# Substitutions in a minibinder against a Pseudomonadota metal-binding protein

The target is a metal-binding protein from Pseudomonadota.

Target sequence: MTHLVASRRRLLAAALLAPLSAPLMAQSAPVLEVWKTPSCGCCGVWAERMRQAGFSLRLHDVPDTAPVRARAGLAPRYASCHTALIGAYAIEGHVPAEDIQRLLRERPQAVGLAVPGMPIGSPGMDDPAYGGRRDAYAVLLVQADGGASVWRSIAGA

Starting binder: GHSRHDRRRLRYLKRLFRRKLRRYVRRNPDATEGEAHEFMNREMDEELEGYGDTPLSRRAQFSVNEEIQRVLQ

The two are predicted to dock like this:
Amino acid sequence: MTHLVASRRRLLAAALLAPLSAPLMAQSAPVLEVWKTPSCGCCGVWAERMRQAGFSLRLHDVPDTAPVRARAGLAPRYASCHTALIGAYAIEGHVPAEDIQRLLRERPQAVGLAVPGMPIGSPGMDDPAYGGRRDAYAVLLVQADGGASVWRSIAGA
Amino acid sequence: GHSRHDRRRLRYLKRLFRRKLRRYVRRNPDATEGEAHEFMNREMDEELEGYGDTPLSRRAQFSVNEEIQRVLQ
Repeated sequence: MTHLVASRRRLLAAALLAPLSAPLMAQSAPVLEVWKTPSCGCCGVWAERMRQAGFSLRLHDVPDTAPVRARAGLAPRYASCHTALIGAYAIEGHVPAEDIQRLLRERPQAVGLAVPGMPIGSPGMDDPAYGGRRDAYAVLLVQADGGASVWRSIAGA
Repeated sequence: GHSRHDRRRLRYLKRLFRRKLRRYVRRNPDATEGEAHEFMNREMDEELEGYGDTPLSRRAQFSVNEEIQRVLQ
């Protein structure tokens, strides 16, 4: 009996059993990967709001978010100032943390969520210098066919 | 708040970005709000390179956002 044969068989069996037993770590929350241009201030404020809501974030400065948006499956009509990925989903723009949390609970078959543009009063567009103004906007659920439905309507103030 | 220098620079940036946006919309009359944002994000980053996240850059972004909404409504 050679060390090589016994080692391979025991290692393979142990490896298969060990990973299956370990997933009870509640599958660590996925990281919110964010791409933005270096000078985007509202993107940084949005990211801080996501951290305060409990997300782990990784920020990536890029000269143009359009290639990231395209790879994520989001058409230009949904564009905002930053594009993010979390798990299997894309998150475009100033999406409230509660909408992302709901997305991860419900796990619909979709590309992800989008808030096109930079609606005043959305997370990261709510600097006190704006006087507390909040415009009405919608969080969109974007489908693989390029269409979208309303995920949540946010009333103006 | 802002110094006299910062106010002048902000006015300049507002005029510059309004001009760039108007030209873009003339060339792309069917552009959506998202497409206009995508274009203007690139133009703003190019012009604001080296400033990073500052009160000036945030005010410029706010102004561009408002102009897009006005022009594309």

The structures and binding effects described here all come from prediction, and none has been measured.

## H37Q

What does H37Q, in the binder's second helix, do to the starting design? It is predicted to strengthen binding. H37 lies against target G117 alone, whereas Q37 also reaches target S80 and M118. Nearby, binder E33 meets G117 as well. A flexible amide probably fits between these target loops better than a rigid ring. This variant becomes the template, the best design so far and the basis for further substitutions.

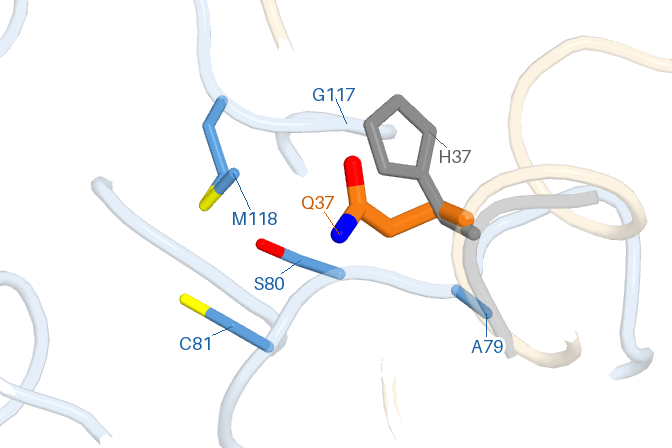
H37Q near target S80, G117 and M118, with the old side chain gray, the new one orange and target residues blue. In every panel, a dashed line is a polar contact in that particular model; the description keeps to bonds found in a majority of the models.

## S57I

How does S57I fare in the third helix? It comes out behind the template in the prediction. S57 hydrogen-bonds to the backbone of target S39, while isoleucine has no hydroxyl and finds no lasting contact. Binder D45 and Q61 pick up bonds to that backbone, apparently without making up the difference. S57 stays.

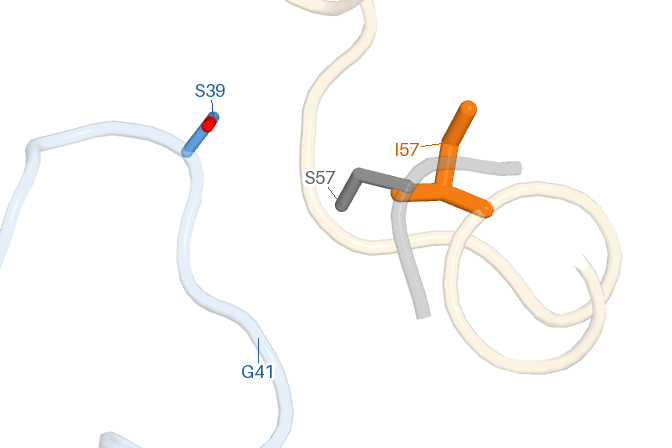
S57I beside target S39 and G41.

## E35P

What follows from E35P in the second helix? The result is a predicted loss, so E35 is kept. Both residues rest against target P76, but only E35 forms a backbone-to-backbone hydrogen bond with it. Proline lacks the amide hydrogen that this bond requires, which is the likely cause. Binder T32 also loses touch with target R77.

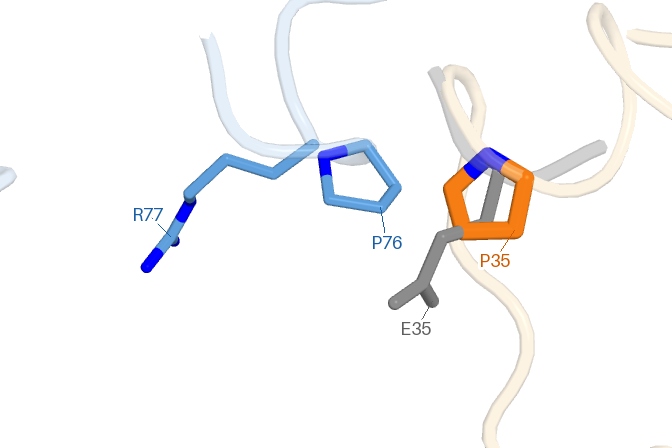
E35P beside target P76 and R77.

## E38D

Does E38D, which shortens a side chain on the second helix, make a difference? It scores far below the template. E38 lies along target A66 and P76 and forms a salt bridge with target R69. D38 keeps the bridge, but trades the other contacts for target A79 and sits close to the negative charge of target D64. Glutamate's extra length seems to let it pair with R69 while avoiding that repulsion, and E38 remains.

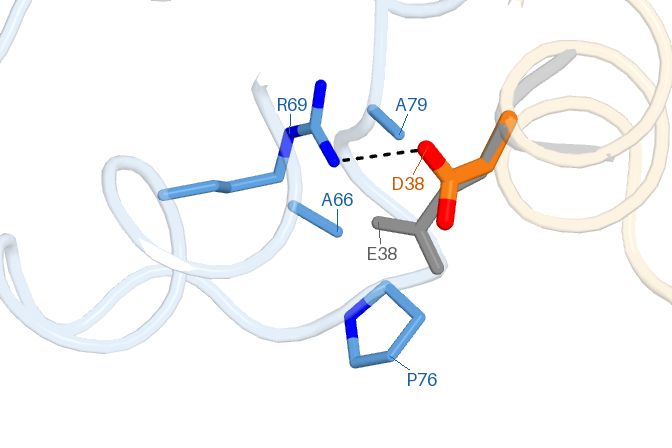
E38D among target A66, R69, P76 and A79.

## Q69K

What comes of Q69K, near the end of the third helix? It brings a predicted gain. Q69 has no persistent partner, and K69 only grazes target M118, P119, R133 and D135. Attraction between the lysine and D135 is plausible, though such light contacts do not establish it. Elsewhere, binder D45 gains a contact with target P63 and binder N65 loses one with target M125. K69 joins Q37 in the template.

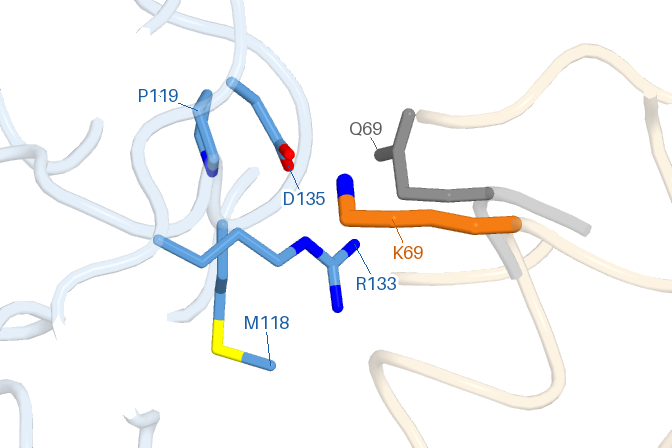
Q69K near target M118, P119, R133 and D135.

## Q61E

Where does Q61E, in the middle of the third helix, leave the design? It falls behind in the prediction. Q61 touches target C40 and M118. E61 keeps C40 and adds a hydrogen bond to the backbone of target G41, but gives up M118, and binder D45 loses target P63. One new bond may not repay the lost packing and the cost of partly burying a charge. The template keeps Q61.

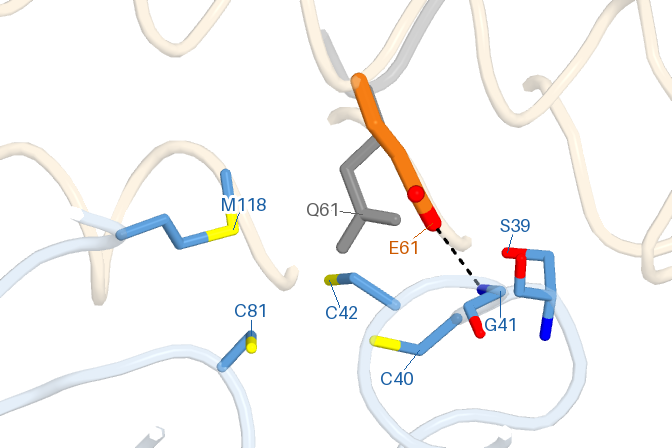
Q61E near target C40, G41, C42 and M118.

## N65I

What is the effect of N65I, one turn further along? It is predicted to weaken binding greatly. N65 both contacts target M118 and hydrogen-bonds to its backbone. I65 nestles against M118 and target M125 but cannot make that side-chain bond, and binder R42 loses its packing against target D64. Despite the surrounding methionines, this site appears to need a partner for the backbone more than extra hydrophobic surface. N65 is retained.

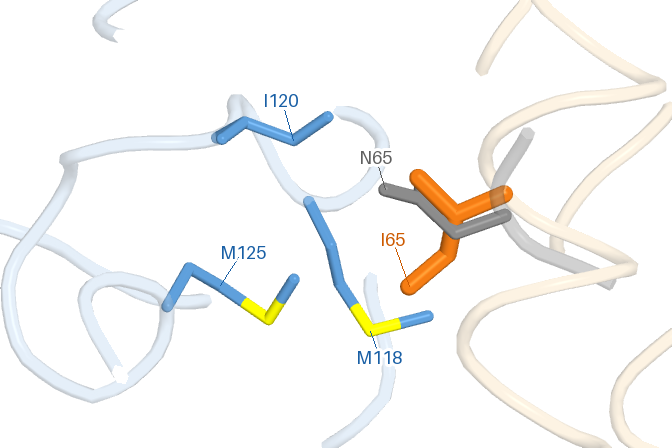
N65I among target M118, I120 and M125.

## R42Y

How does R42Y, on the second helix, compare with the template? It produces a large predicted loss. R42 lies against target D64, with which it forms a salt bridge in the starting design, while Y42 makes no stable contact. A neutral ring presumably cannot replace a long, positive side chain beside this acid, so R42 stays.

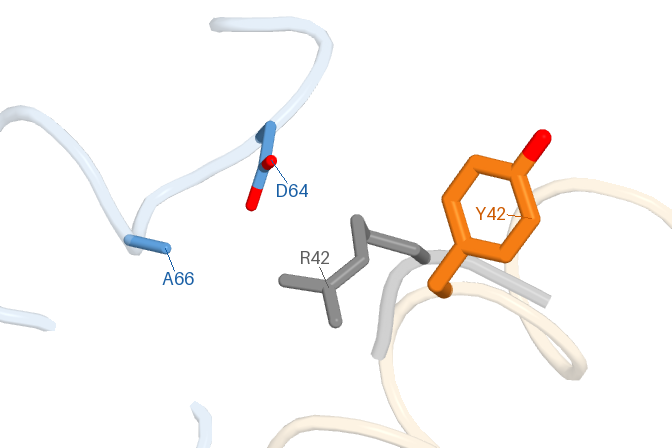
R42Y near target D64 and A66.

## G34E

What happens with G34E, at the start of the second helix? The variant scores far below the template and is dropped. G34 just brushes target P76, R77 and A79. With E34 the prediction finds no reliable placement for the binder, so the new contacts cannot be read. Glycine probably allows a close approach that leaves no room for a glutamate side chain.

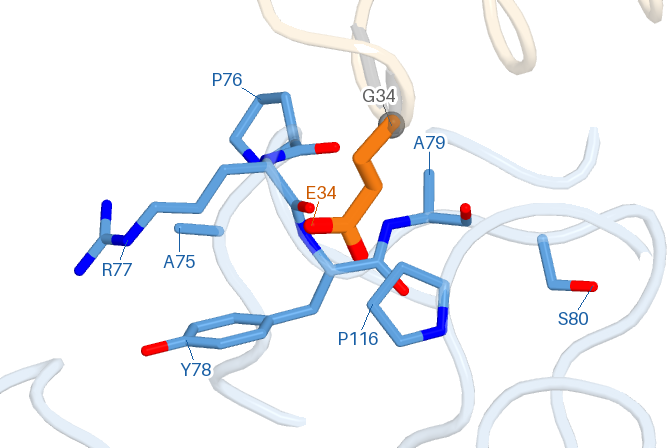
G34E laid onto the template's pose, near target P76, R77 and A79.

## Q61E + N65S

What do Q61E + N65S do together on the third helix? The pair comes out ahead in the prediction. E61 gives up Q61's contact with target M118, but now lies along target C40, G41 and C42 and hydrogen-bonds to the backbones of G41 and C42. S65 preserves both the packing and the backbone bond that N65 makes with M118. Binder D45 also gains a hydrogen bond to target S39, although it loses target P63 and binder E38 loses target P76.

Q61E alone is a predicted loss on this same template, so its setting matters. The smaller serine may let the helix settle where glutamate can reach the loop's backbone amides. N65S is not tested alone, however, so its own share is unknown. Both substitutions enter the template.

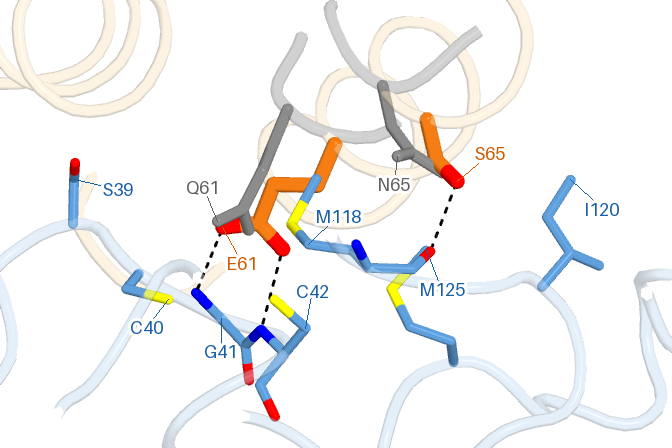
Q61E + N65S near target C40, G41, C42 and M118.

## L16V

Does L16V, in the first helix, change the outcome? The variant scores level with the template. Neither leucine nor valine holds a contact with the target. Binder V64 newly touches target M118, with no evident predicted benefit, and L16 is kept.

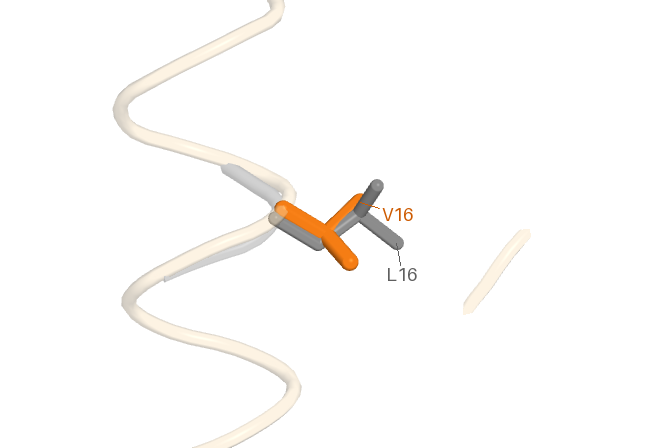
L16V, with no target residue close enough to be drawn.

## K69Q

What does K69Q, restoring the original residue, do at this stage? It causes a large predicted loss. In the current template, K69 lies against target D135 and forms a salt bridge with it. With Q69 there is no dependable model of the complex. This supports the idea that the positive charge matters, and since earlier templates manage with Q69, the version with E61 and S65 may rely on it more heavily. K69 stays.

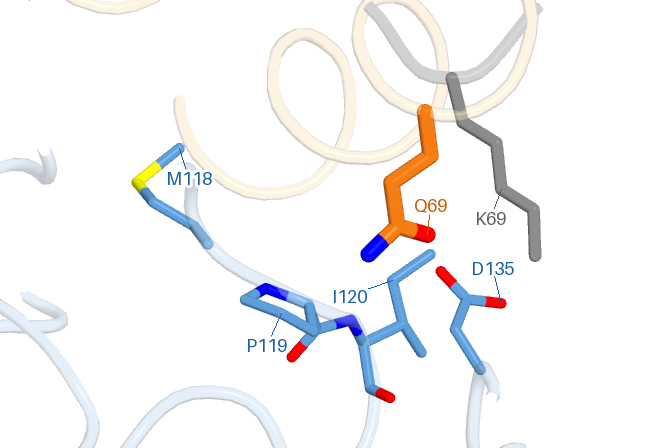
K69Q laid onto the template's pose, near target M118, P119, I120 and D135.

## H5R + E49A

How do H5R + E49A, in the first and second helices respectively, affect the design? Predicted binding is essentially unchanged. Neither position engages the target before or after, which probably explains why the added positive charge and the removed negative one go unnoticed. Neither substitution is carried forward.

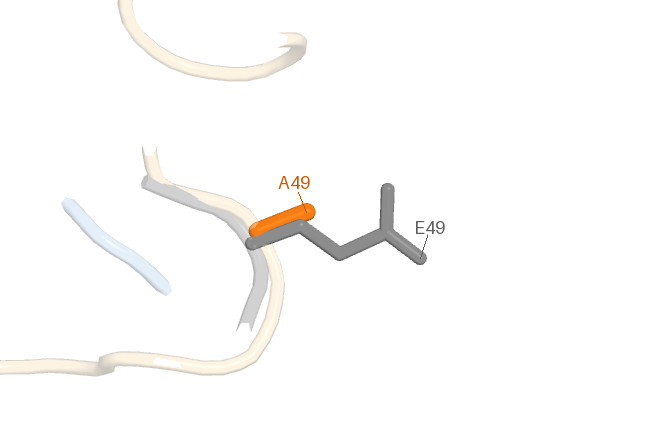
E49A, with no target residue near enough to be shown.

## Y12R

What about Y12R in the first helix? It comes out about even in the prediction. Exchanging an aromatic ring for a charged chain is a big chemical step, but neither residue has a lasting target partner. The template keeps Y12.

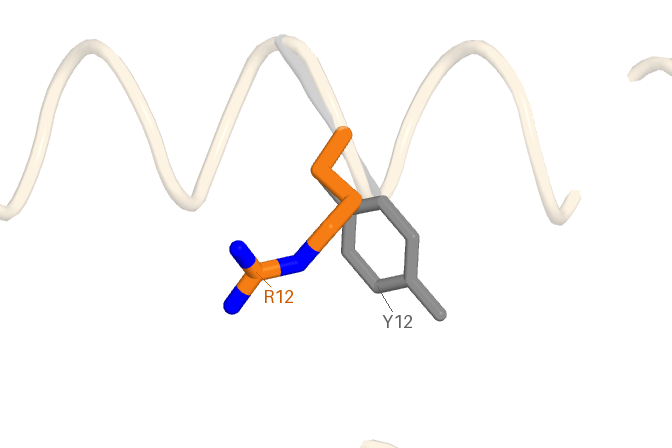
Y12R, with no target residue in drawing range.

## Y24F

Does Y24F, further along the first helix, alter predicted binding? There is no clear gain or loss. The substitution removes a hydroxyl from a ring that makes no steady contact with the target in either form. Y24 remains.

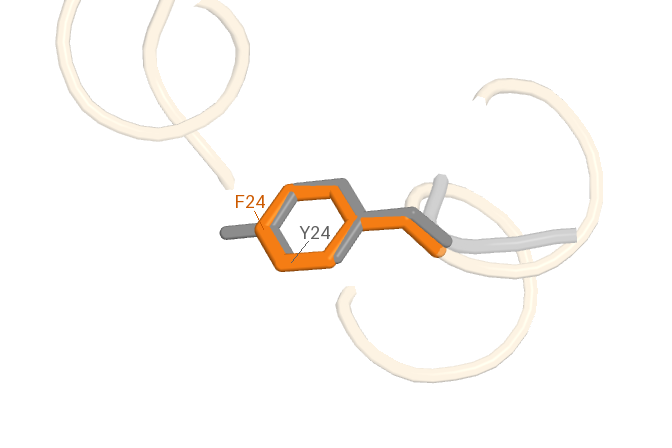
Y24F, with no target residue close enough to appear.

## L10F

How does L10F, also in the first helix, turn out? It scores about the same as the template. The larger ring, like the leucine, stays out of the interface. Binder E61 picks up a contact with target M118 to no apparent effect, and L10 is retained.

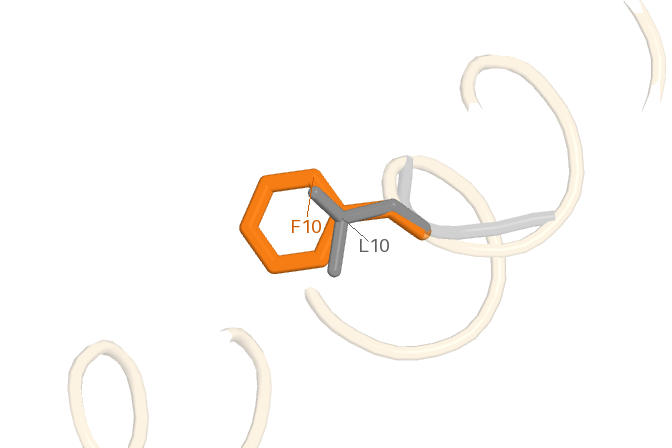
L10F, with no target residue near enough to be drawn.

## E33R

What results from E33R, a charge reversal at the start of the second helix? The prediction is roughly a tie. Both residues lie against target G117, suggesting that this contact depends little on charge. Binder E61 gains a contact with target M118, while binder K69 comes near the like charge of target R133, and these shifts may offset each other. E33 is kept.

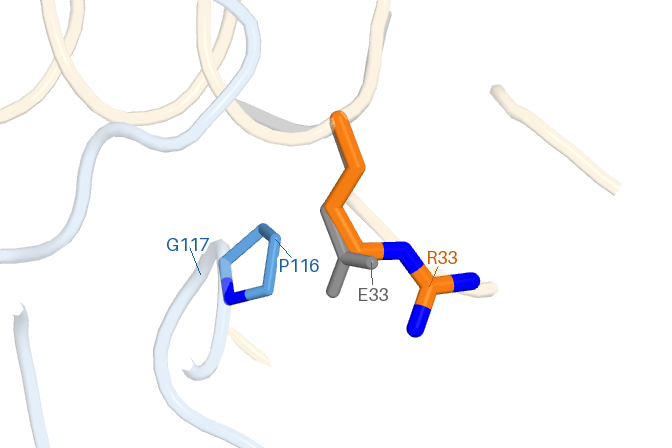
E33R beside target P116 and G117.

## The final design

The best design carries H37Q + Q61E + N65S + Q69K. It scores far above the starting binder in the prediction, and its interface is modelled with confidence.

Final binder: GHSRHDRRRLRYLKRLFRRKLRRYVRRNPDATEGEAQEFMNREMDEELEGYGDTPLSRRAEFSVSEEIKRVLQ

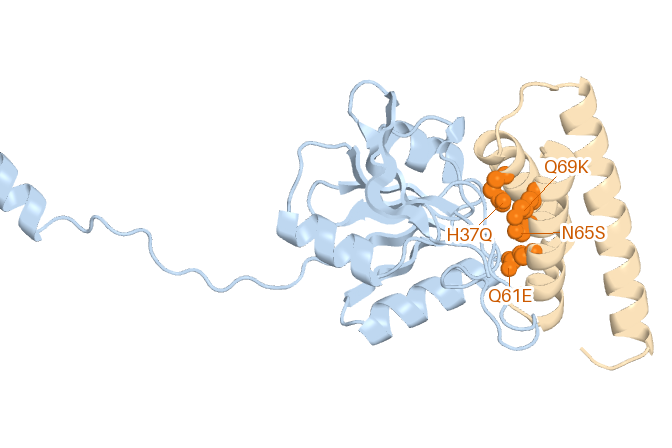
The whole final complex, with the target pale blue, the binder pale orange and the side chains that differ from the start as orange spheres.

## What the target wants from a binder

The predictions favor an interface carried by the binder's second and third helices, with polar groups facing the exposed backbone of the target's loops. On the second helix, they favor glycine at 34, a residue at 35 whose backbone can donate a hydrogen bond to target P76, and glutamine at 37 between target S80 and M118. Full-length glutamate suits position 38, opposite target R69, and arginine suits 42, opposite target D64.

On the third helix, they favor serine over isoleucine at 57 and a small hydrogen-bonding residue at 65 for the backbone of target M118. Glutamate at 61 addresses the backbone of target G41 and C42, but is favored only in company with S65. Lysine at 69 pairs with target D135.

Other modelled contacts are never tested by substitution: binder N41 with target S80 and C81, binder D45 with target S39, binder F62 with target I120, M125 and Y130, and binder E66 with target R133.

The predictions argue against bulk at 34, proline at 35, a shortened acid at 38, removing the positive charge at 42 or 69, and replacing the hydrogen-bonding side chains at 57 or 65 with hydrophobic ones. The substitutions tried in the first helix and at 33 and 49 leave predicted binding about where it is.